The target is a lipocalin-like domain-containing protein from Flavobacteriaceae. Its site spans several beta strands and neighboring loops, mixing acidic side chains with hydrophobic patches.

Target sequence: MKKLSLLILIAFLTFSCSSSDDNEPEQNQTDPIIAKWQFGTVIYTYDDGSQNTNEPTACDLQSSYTFLANNTIELISLVPDNNNGCEVETVNFQYFNWSKVEDGKYRIVSKNPNEPEEVDIKNVTFESNKMIWAKIIDNPQTNVTKIENYFTRQN

Starting minibinder, 91 residues: MEVIFESNAYSSEPTMEASEPLSPEEARAYRLAFRAAQRLAQRRLENPDPDDYLGPGVLMDEPLSVLGLNVEATAVLRPDGTLRVRLVELD

Co-folded model of the target and the binder:
């Protein structure tokens, strides 16, 4: 099974939690997508119904998306280095955002400087501590018909 | 220079084969180019342009530039799920 990793360009967002304002409202986390999600298994389904499963690498397991209540996404992406370890992949996002389209469907938007905005609609299922992205593939160049990305909720 | 990466279902890391020995700096640049090609190939797999048929299994074939390295990158997804990325240095 070949792993086809979906790695979005890494952005290091400076997140400031310090506030001295008396008017700061309590944050309300009502959407199950709001969490830190560790990268996990990727499953490919083919037109004959067979499947191939790509287990995460050690570096994938240190990678994550964090979906924040303010509708931003933070990406931590690690890739192999030359010394049997992992290094952070540098990404320059102007913004990286999410919104809910409807139950089970989310819109993810990314923008790098001097490049067109990218929009992707994800079918998303939540099961216990997992988030699963599913994409139906209709591509005449391949016999892959579905890709599922599994993520594990982190504290 | 030609560098070929192959992602195998039975390996946690892609194999890399180069036509000539690579310095550590060159190897890093080619690995980053492979990651960029991998991301573009994934995007094309999920969101094909019907007017851009490149051939059976060919997900992308275009130039990339990473850390001063300029390559023509060709990514092919084989029927067994193997992704093969060929990176050929441009003059």
């Amino acid at each position: 099974m070949k792993k086809l990793s979906l790695l979005i360009l890494i952005a290091f967002l400076t997140f400031s939690c310090s506030s001295s304002d008396d008017n700061e409202p309590e944050q309300n986390q009502t959407d199950p997508i709001i969490a830190k999600w560790q990268f996990g298994t990727v499953i490919y389904t083919y037109d004959d119904g067979s499947q191939n499963t790509n287990e995460p690498t050690a570096c994938d397991l240190q990678s994550s998306y964090t979906f924040l209540a303010n509708n931003t996404i933070e990406l931590i992406s690690l890739v192999p280095d030359n010394n049997n370890g992992c290094e952070v992949e540098t990404v320059n996002f102007q913004y990286f955002n999410w919104s809910k389209v409807e139950d089970g469907k989310y819109r993810i938007v990314s923008k790098n400087p001097n490049e067109p905005e990218e929009v992707d609609i994800k079918n998303v299922t939540f099961e216990s501590n997992k988030m699963i992205w599913a994409k139906i593939i209709d591509n005449p160049q391949t016999n892959v018909t579905k890709i599922e990305n599994y993520f594990t909720r982190q504290n | 220079m030609e560098v070929i990466f192959e992602s195998n279902a039975y390996s946690s890391e892609p194999t890399m084969e180069a036509s000539e020995p690579l310095s550590p700096e060159e190897a890093r640049a080619y690995r980053l180019a492979f990651r960029a090609a991998q991301r573009l190939a994934q995007r094309r797999l999920e969101n094909p342009d019907p007017d851009d048929y490149l051939g059976p299994g060919v997900l992308m074939d275009e130039p990339l530039s990473v850390l001063g390295l300029n390559v023509e990158a060709t990514a092919v997804l084989r029927p067994d799920g193997t992704l093969r990325v060929r990176l050929v240095e441009l003059d």

All structures and binding changes here were computed, with nothing measured in the lab. Initially, the binder's first helix ran along the target, pairing arginines with target Glu87, Glu89 and Glu118 and reaching the loop around target Asn139. Each variant carried one or more swaps in the binder and was compared with the baseline, the best design up to that point.

The predicted effect of S12A, Q38R and R44E together was strongly negative. Binder Ser12 had rested against target Thr57, Arg44 had made a backbone hydrogen bond with target Asn139, and Gln38 had no stable partner. The variant could not be placed reliably. Reversing a charge near an acidic surface may have hurt, but the swaps were not separated.

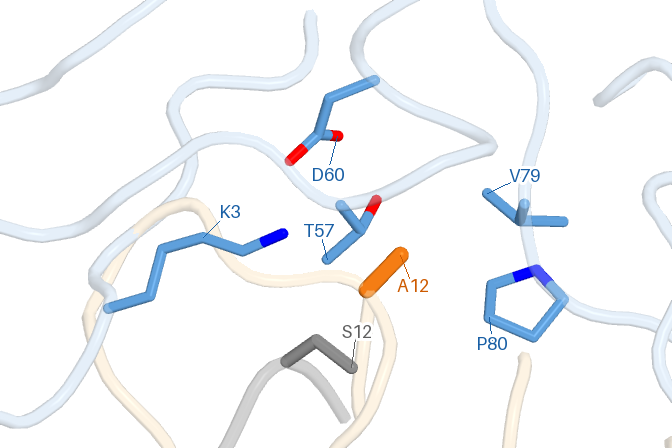
S12A overlaid on the earlier pose near target Thr57, Asp60, Val79 and Pro80, with the old side chain gray, the new one orange and target residues blue. Each close-up shows one of several predicted models, with close polar atoms joined by dashes; the text follows the consensus of the predictions, so the two can differ.

P24L was predicted to be harmless. Binder Pro24, in the first helix, only grazed target Asn82, and leucine found no lasting contact, so little was at stake.

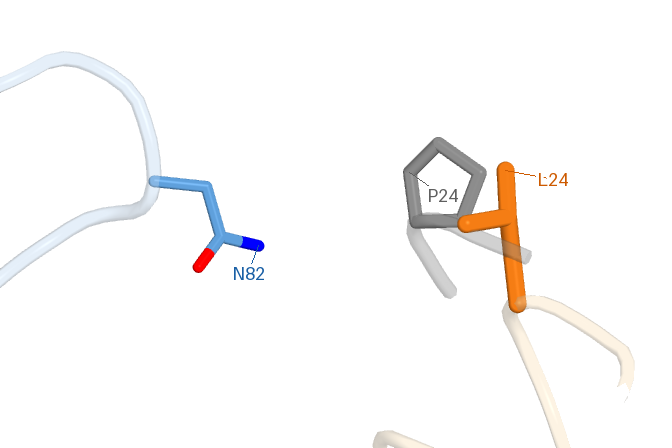
P24L beside target Asn82.

Combining Q38M with R43K left predicted affinity essentially unchanged. Neither side chain at binder position 38 engaged the target. Lys43 kept the salt bridge that Arg43 had made with target Glu118, though not its packing, so either positive residue seemed adequate. The pose shifted, adding contacts from binder Arg35 to target Pro80 and Glu87.

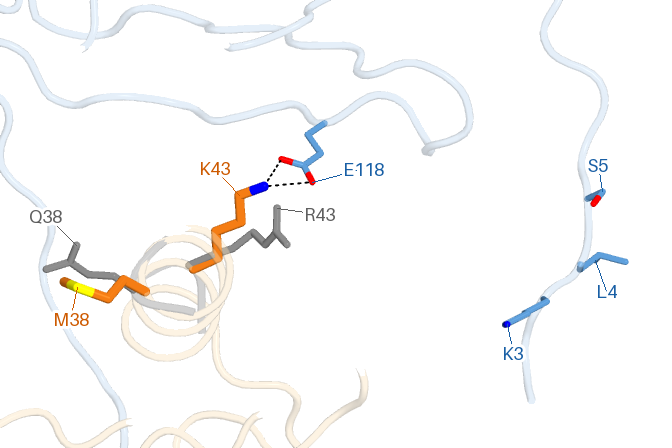
R43K and Q38M with target Lys3, Leu4, Ser5 and Glu118.

E13R was disfavored by the calculation. Glu13, in a binder loop, had packed against target Pro80. With arginine there, the pose was too uncertain to show what went wrong.

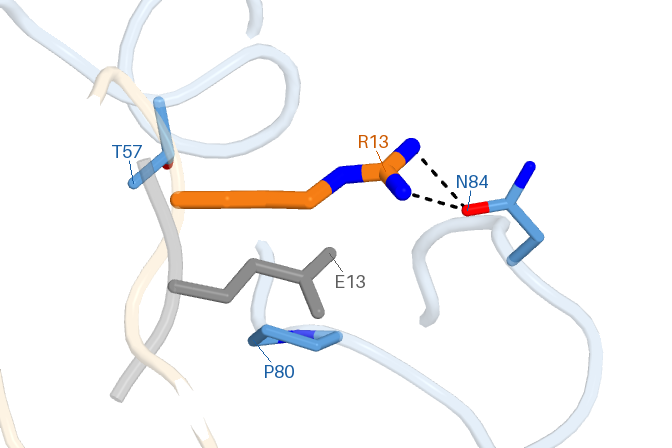
E13R near target Thr57, Pro80 and Asn84.

The predicted effect of N8S was neutral. Neither residue at this binder loop position held on to the target, and a shift in pose broke the salt bridge between binder Arg28 and target Glu87 at no apparent cost.

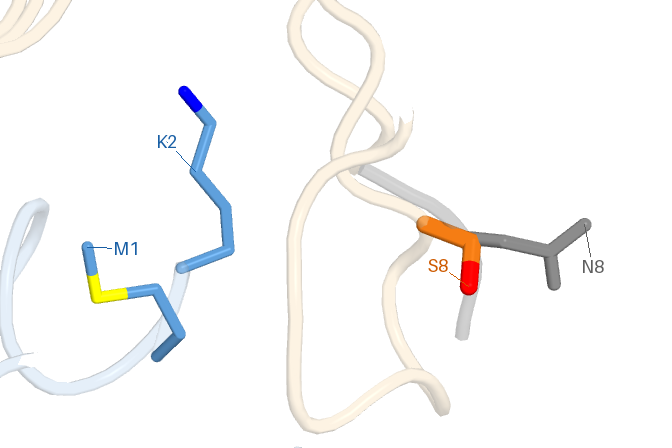
N8S near target Met1 and Lys2.

P14A was expected to enhance affinity greatly, and it became the baseline. Position 14, in the binder's second strand, had no stable target contact before or after. However, the binder repositioned: its Tyr10 settled onto target Val42 and Tyr44, and its Asn8 onto target Asn54, while Arg28 and Arg31 let go of target Glu87 and Asn82. Proline restricts the backbone and lacks an amide hydrogen, so removing it may have let the strand and preceding loop fit better.

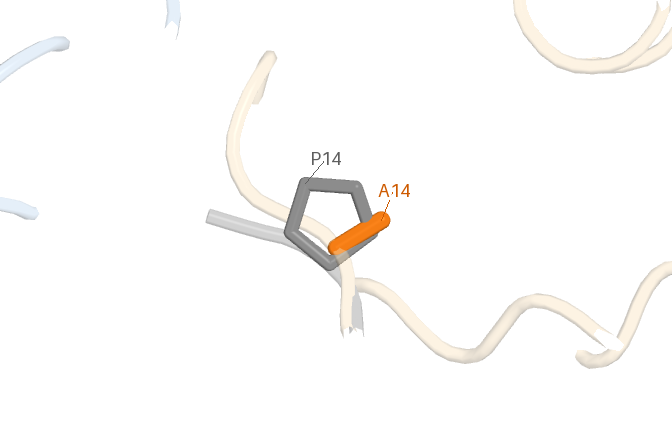
P14A, with the old binder overlaid on the new pose and no target residue close enough to draw.

R35Y, L40R and D52E were jointly predicted to be helpful, and all three were carried forward. In the binder helix, Tyr35 replaced a salt bridge to target Glu89 with packing against Val79 and Glu89, plus a backbone hydrogen bond with target Asn92. Arg40 reached target Glu115, whereas leucine had lacked a partner. Binder Glu52 only brushed target Gln141, losing the backbone hydrogen bond Asp52 had made. The pose also moved, bringing binder Asn8 and Ala9 to target Tyr44 while residues 11 to 13 lost some contacts. The aromatic packing and new charge pair are both plausible contributors, but neither was tested alone.

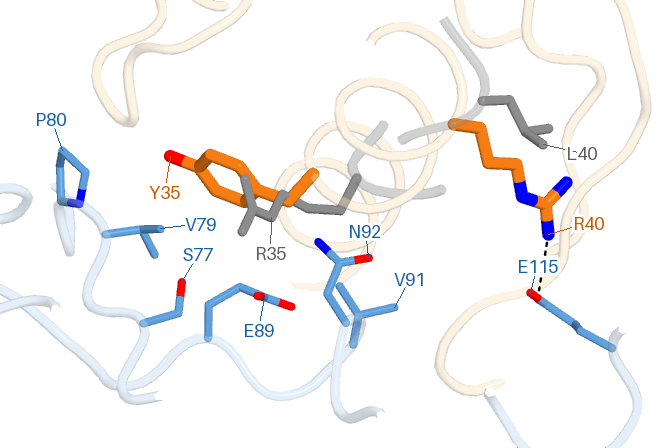
R35Y and L40R with target Val79, Glu89, Asn92 and Glu115.

The calculation disfavored L32R with V76T. Leu32, in the binder helix, had packed on target Val91, while arginine merely skimmed target Glu87. Binder strand position 76 stayed off the interface. Either lost hydrophobic contact or a disturbed binder fold could account for this.

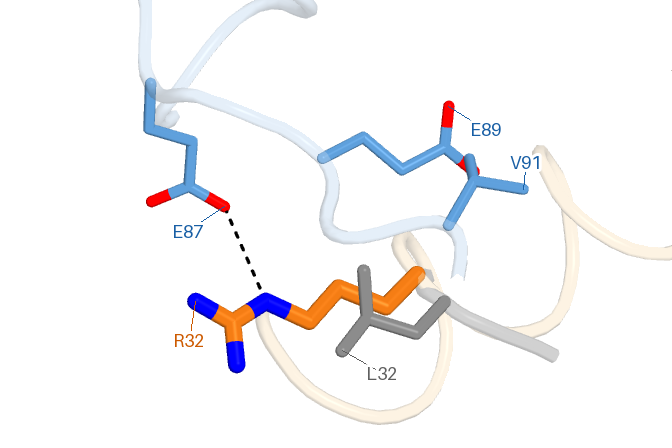
L32R near target Glu87, Glu89 and Val91.

E46H was predicted to be very harmful. At the end of the binder helix, Glu46 had formed a salt bridge with target Lys122 and packed on target Lys135 and Ile137. Histidine retained only the Lys135 contact, and binder Ser12 and Tyr35 lost contacts farther away. Although glutamate sat close to the like-charged target Asp120, its fit between the lysines apparently outweighed that repulsion.

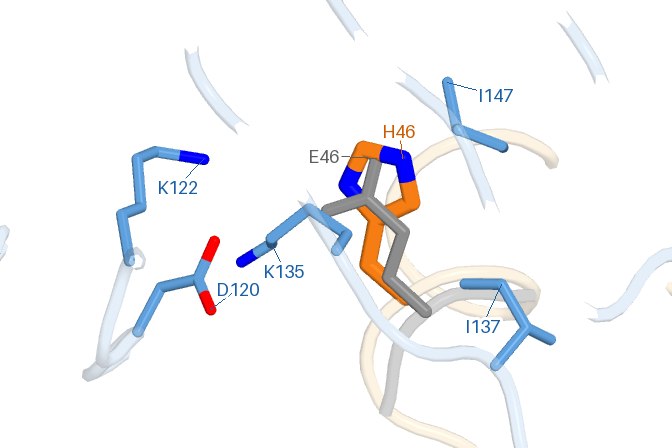
E46H among target Asp120, Lys122, Lys135 and Ile137.

For E17T, the predicted effect was negative. This position in the binder's second strand had no stable target partner with either residue, yet binder Asn8 lost target Tyr44, and Ser12 lost its backbone hydrogen bond with target Asp60. Binder Glu13 gained contact with target Thr57. The effect seemed indirect, perhaps transmitted through the preceding loop.

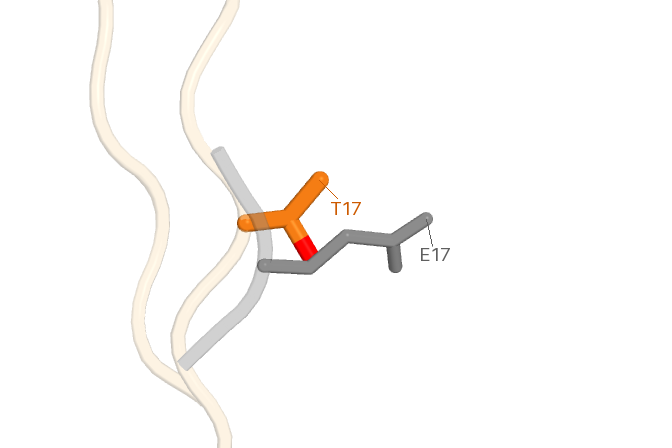
E17T, with no target residue close enough to draw.

S7G plus P24D was favored by the calculation and became the new baseline. Neither binder position, in the first strand and first helix respectively, engaged the target before or after. Binder Arg39 gained packing on target Phe93, while Asn8 and Ala9 lost contacts with target Tyr44. These changes did not clearly explain the gain.

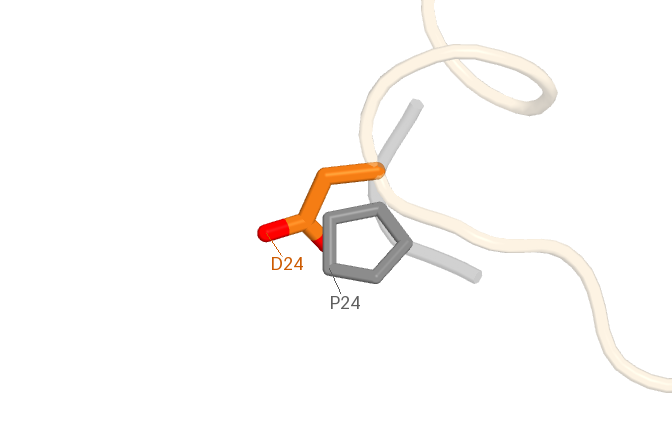
P24D, with no target residue in drawing range.

Together, R39K, L59E and L77K were expected to reduce affinity sharply. Binder Arg39 had paired with target Glu89 and lain against Phe93, while the two strand leucines had only fringe contact with the target's Asn139 to Val144 loop. No dependable pose emerged. Charging two hydrophobic strand positions may have destabilized the binder, though that remains an inference.

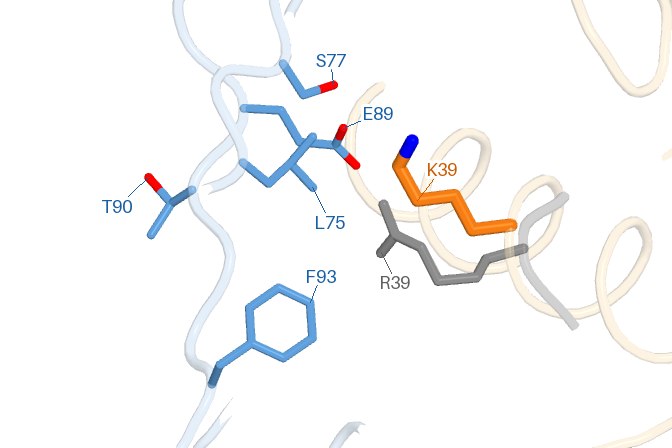
R39K near target Leu75, Glu89 and Phe93.

D51S made no appreciable predicted difference. This binder loop position had no persistent target contact as either aspartate or serine.

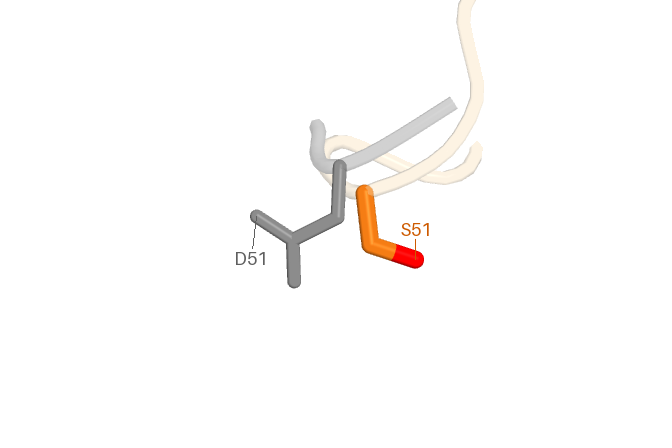
D51S, with no target residue near enough to show.

R39T was predicted to be harmless. Threonine gave up the salt bridge to target Glu89 but stayed against target Phe93 and added packing and a hydrogen bond with target Asn92. Binder Arg43 also lost its bridge to target Glu118. The new contacts may have compensated, and a positive charge at position 39 appeared dispensable.

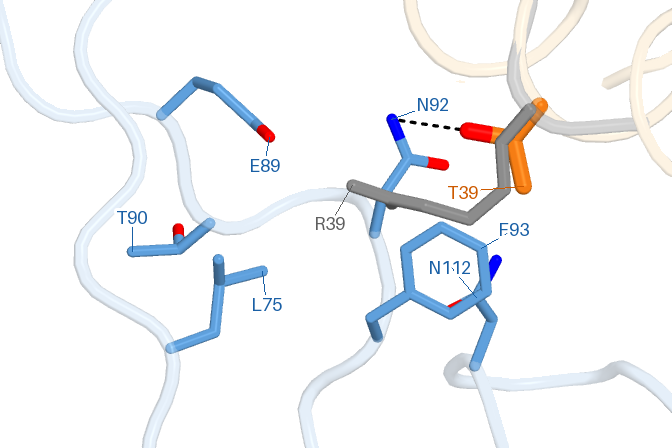
R39T with target Glu89, Asn92 and Phe93.

N8G with L32R had a strongly negative predicted effect. Binder Leu32, which in this baseline packed on target Glu89, gave way to an arginine without a stable partner, and Gly8 lost a marginal contact with target Asn54. Binder Arg39 also left target Phe93. Lost packing and a more flexible loop could each have contributed.

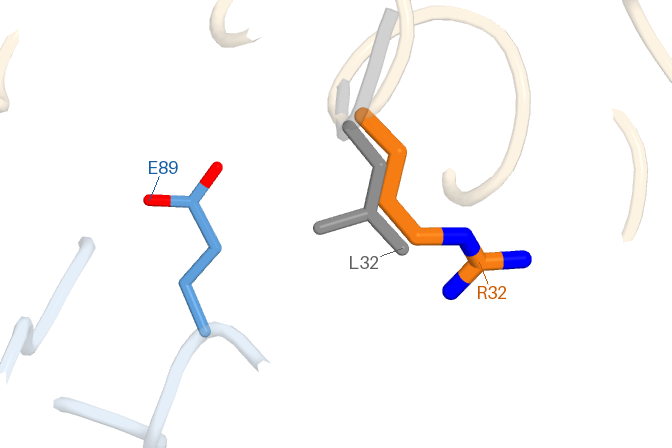
L32R beside target Glu89.

Pairing A27E with L32R was expected to reduce affinity. Binder Glu27 added a hydrogen bond to target Asn82, and Arg32 formed salt bridges with target Glu87 and Glu89 while packing on Val91. But binder Arg31 lost its own bridge to Glu87, and Arg39 again lost Phe93, so the new contacts may simply have displaced old ones. All the variants containing L32R fared worse, which cast suspicion on it without isolating it.

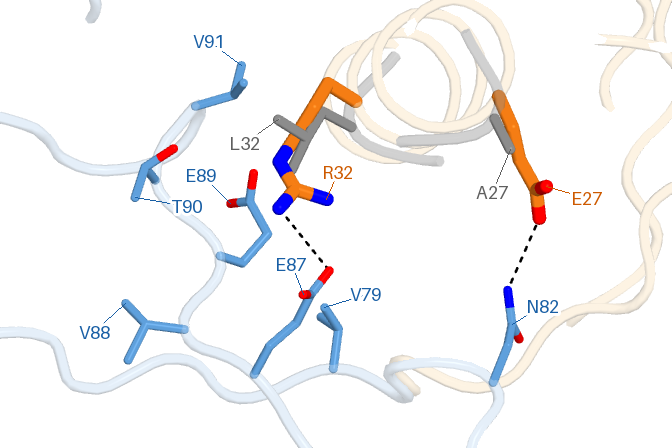
L32R and A27E with target Asn82, Glu87, Glu89 and Val91.

The calculation was indifferent to L54T. In this binder loop, threonine turned a glancing contact with target Gln141 into a hydrogen bond, but neighboring Tyr53 came off target Pro140, possibly an even trade.

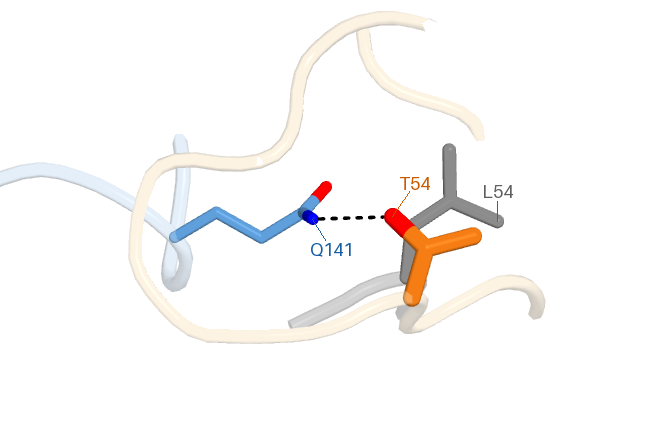
L54T beside target Gln141.

L45V was predicted to be highly harmful. Leu45, near the end of the binder helix, had packed on target Ile137 and Ile147 and made a backbone hydrogen bond with target Asn139. Valine kept only Ile137, and binder Tyr53 lost target Pro140. The shorter, beta-branched side chain probably could not span the patch, and it also suits helices less well.

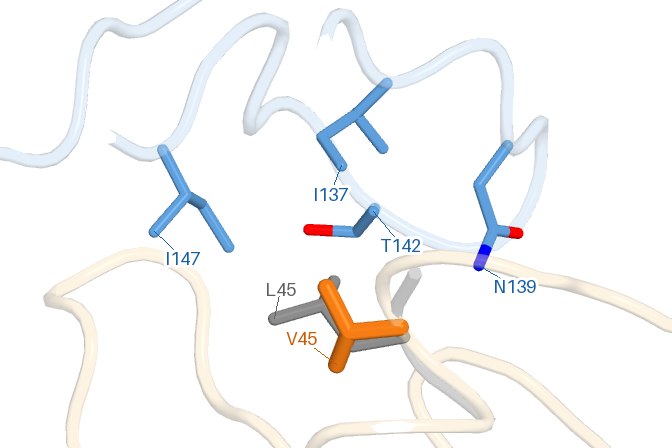
L45V among target Ile137, Asn139, Thr142 and Ile147.

The best design overall carried S7G, P14A, P24D, R35Y, L40R and D52E. Its modelled interface was confident, and its predicted binding was far better than that of the starting design.

Final sequence: MEVIFEGNAYSSEATMEASEPLSDEEARAYRLAFYAAQRRAQRRLENPDPDEYLGPGVLMDEPLSVLGLNVEATAVLRPDGTLRVRLVELD

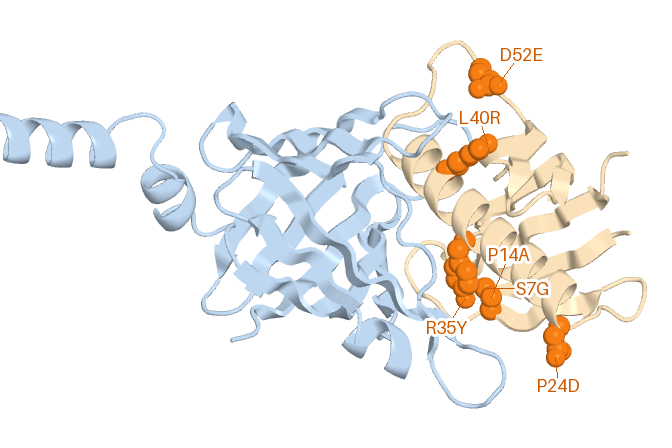
The final complex, with the target pale blue, the binder pale orange and side chains that differ from the start as orange spheres.

For this target, the predictions most clearly favor binder Leu45 spanning target Ile137 and Ile147, with Glu46 beside it reaching target Lys122 and Lys135. They also favor alanine over proline at binder position 14, which came with Tyr10 packing on target Val42 and Tyr44. Around these, the preferred model has binder Ser12 hydrogen bonding to target Thr57 and Asp60, and Tyr53 and Gly57 holding the target loop at Pro140 and Gln141.

Along the binder helix, the predictions favor a mixed face: Leu32 and Tyr35 for packing near target Glu89, and positive residues at 31, 40 and 43 facing target Glu87, Glu115 and Glu118. The evidence for these individual positions is weaker, and position 39 accepted a small polar residue. The calculations argue against valine at binder position 45, histidine at 46, arginine at 13 and threonine at 17. More tentatively, they discourage arginine at 32, glutamate at 44 and charges at 59 and 77.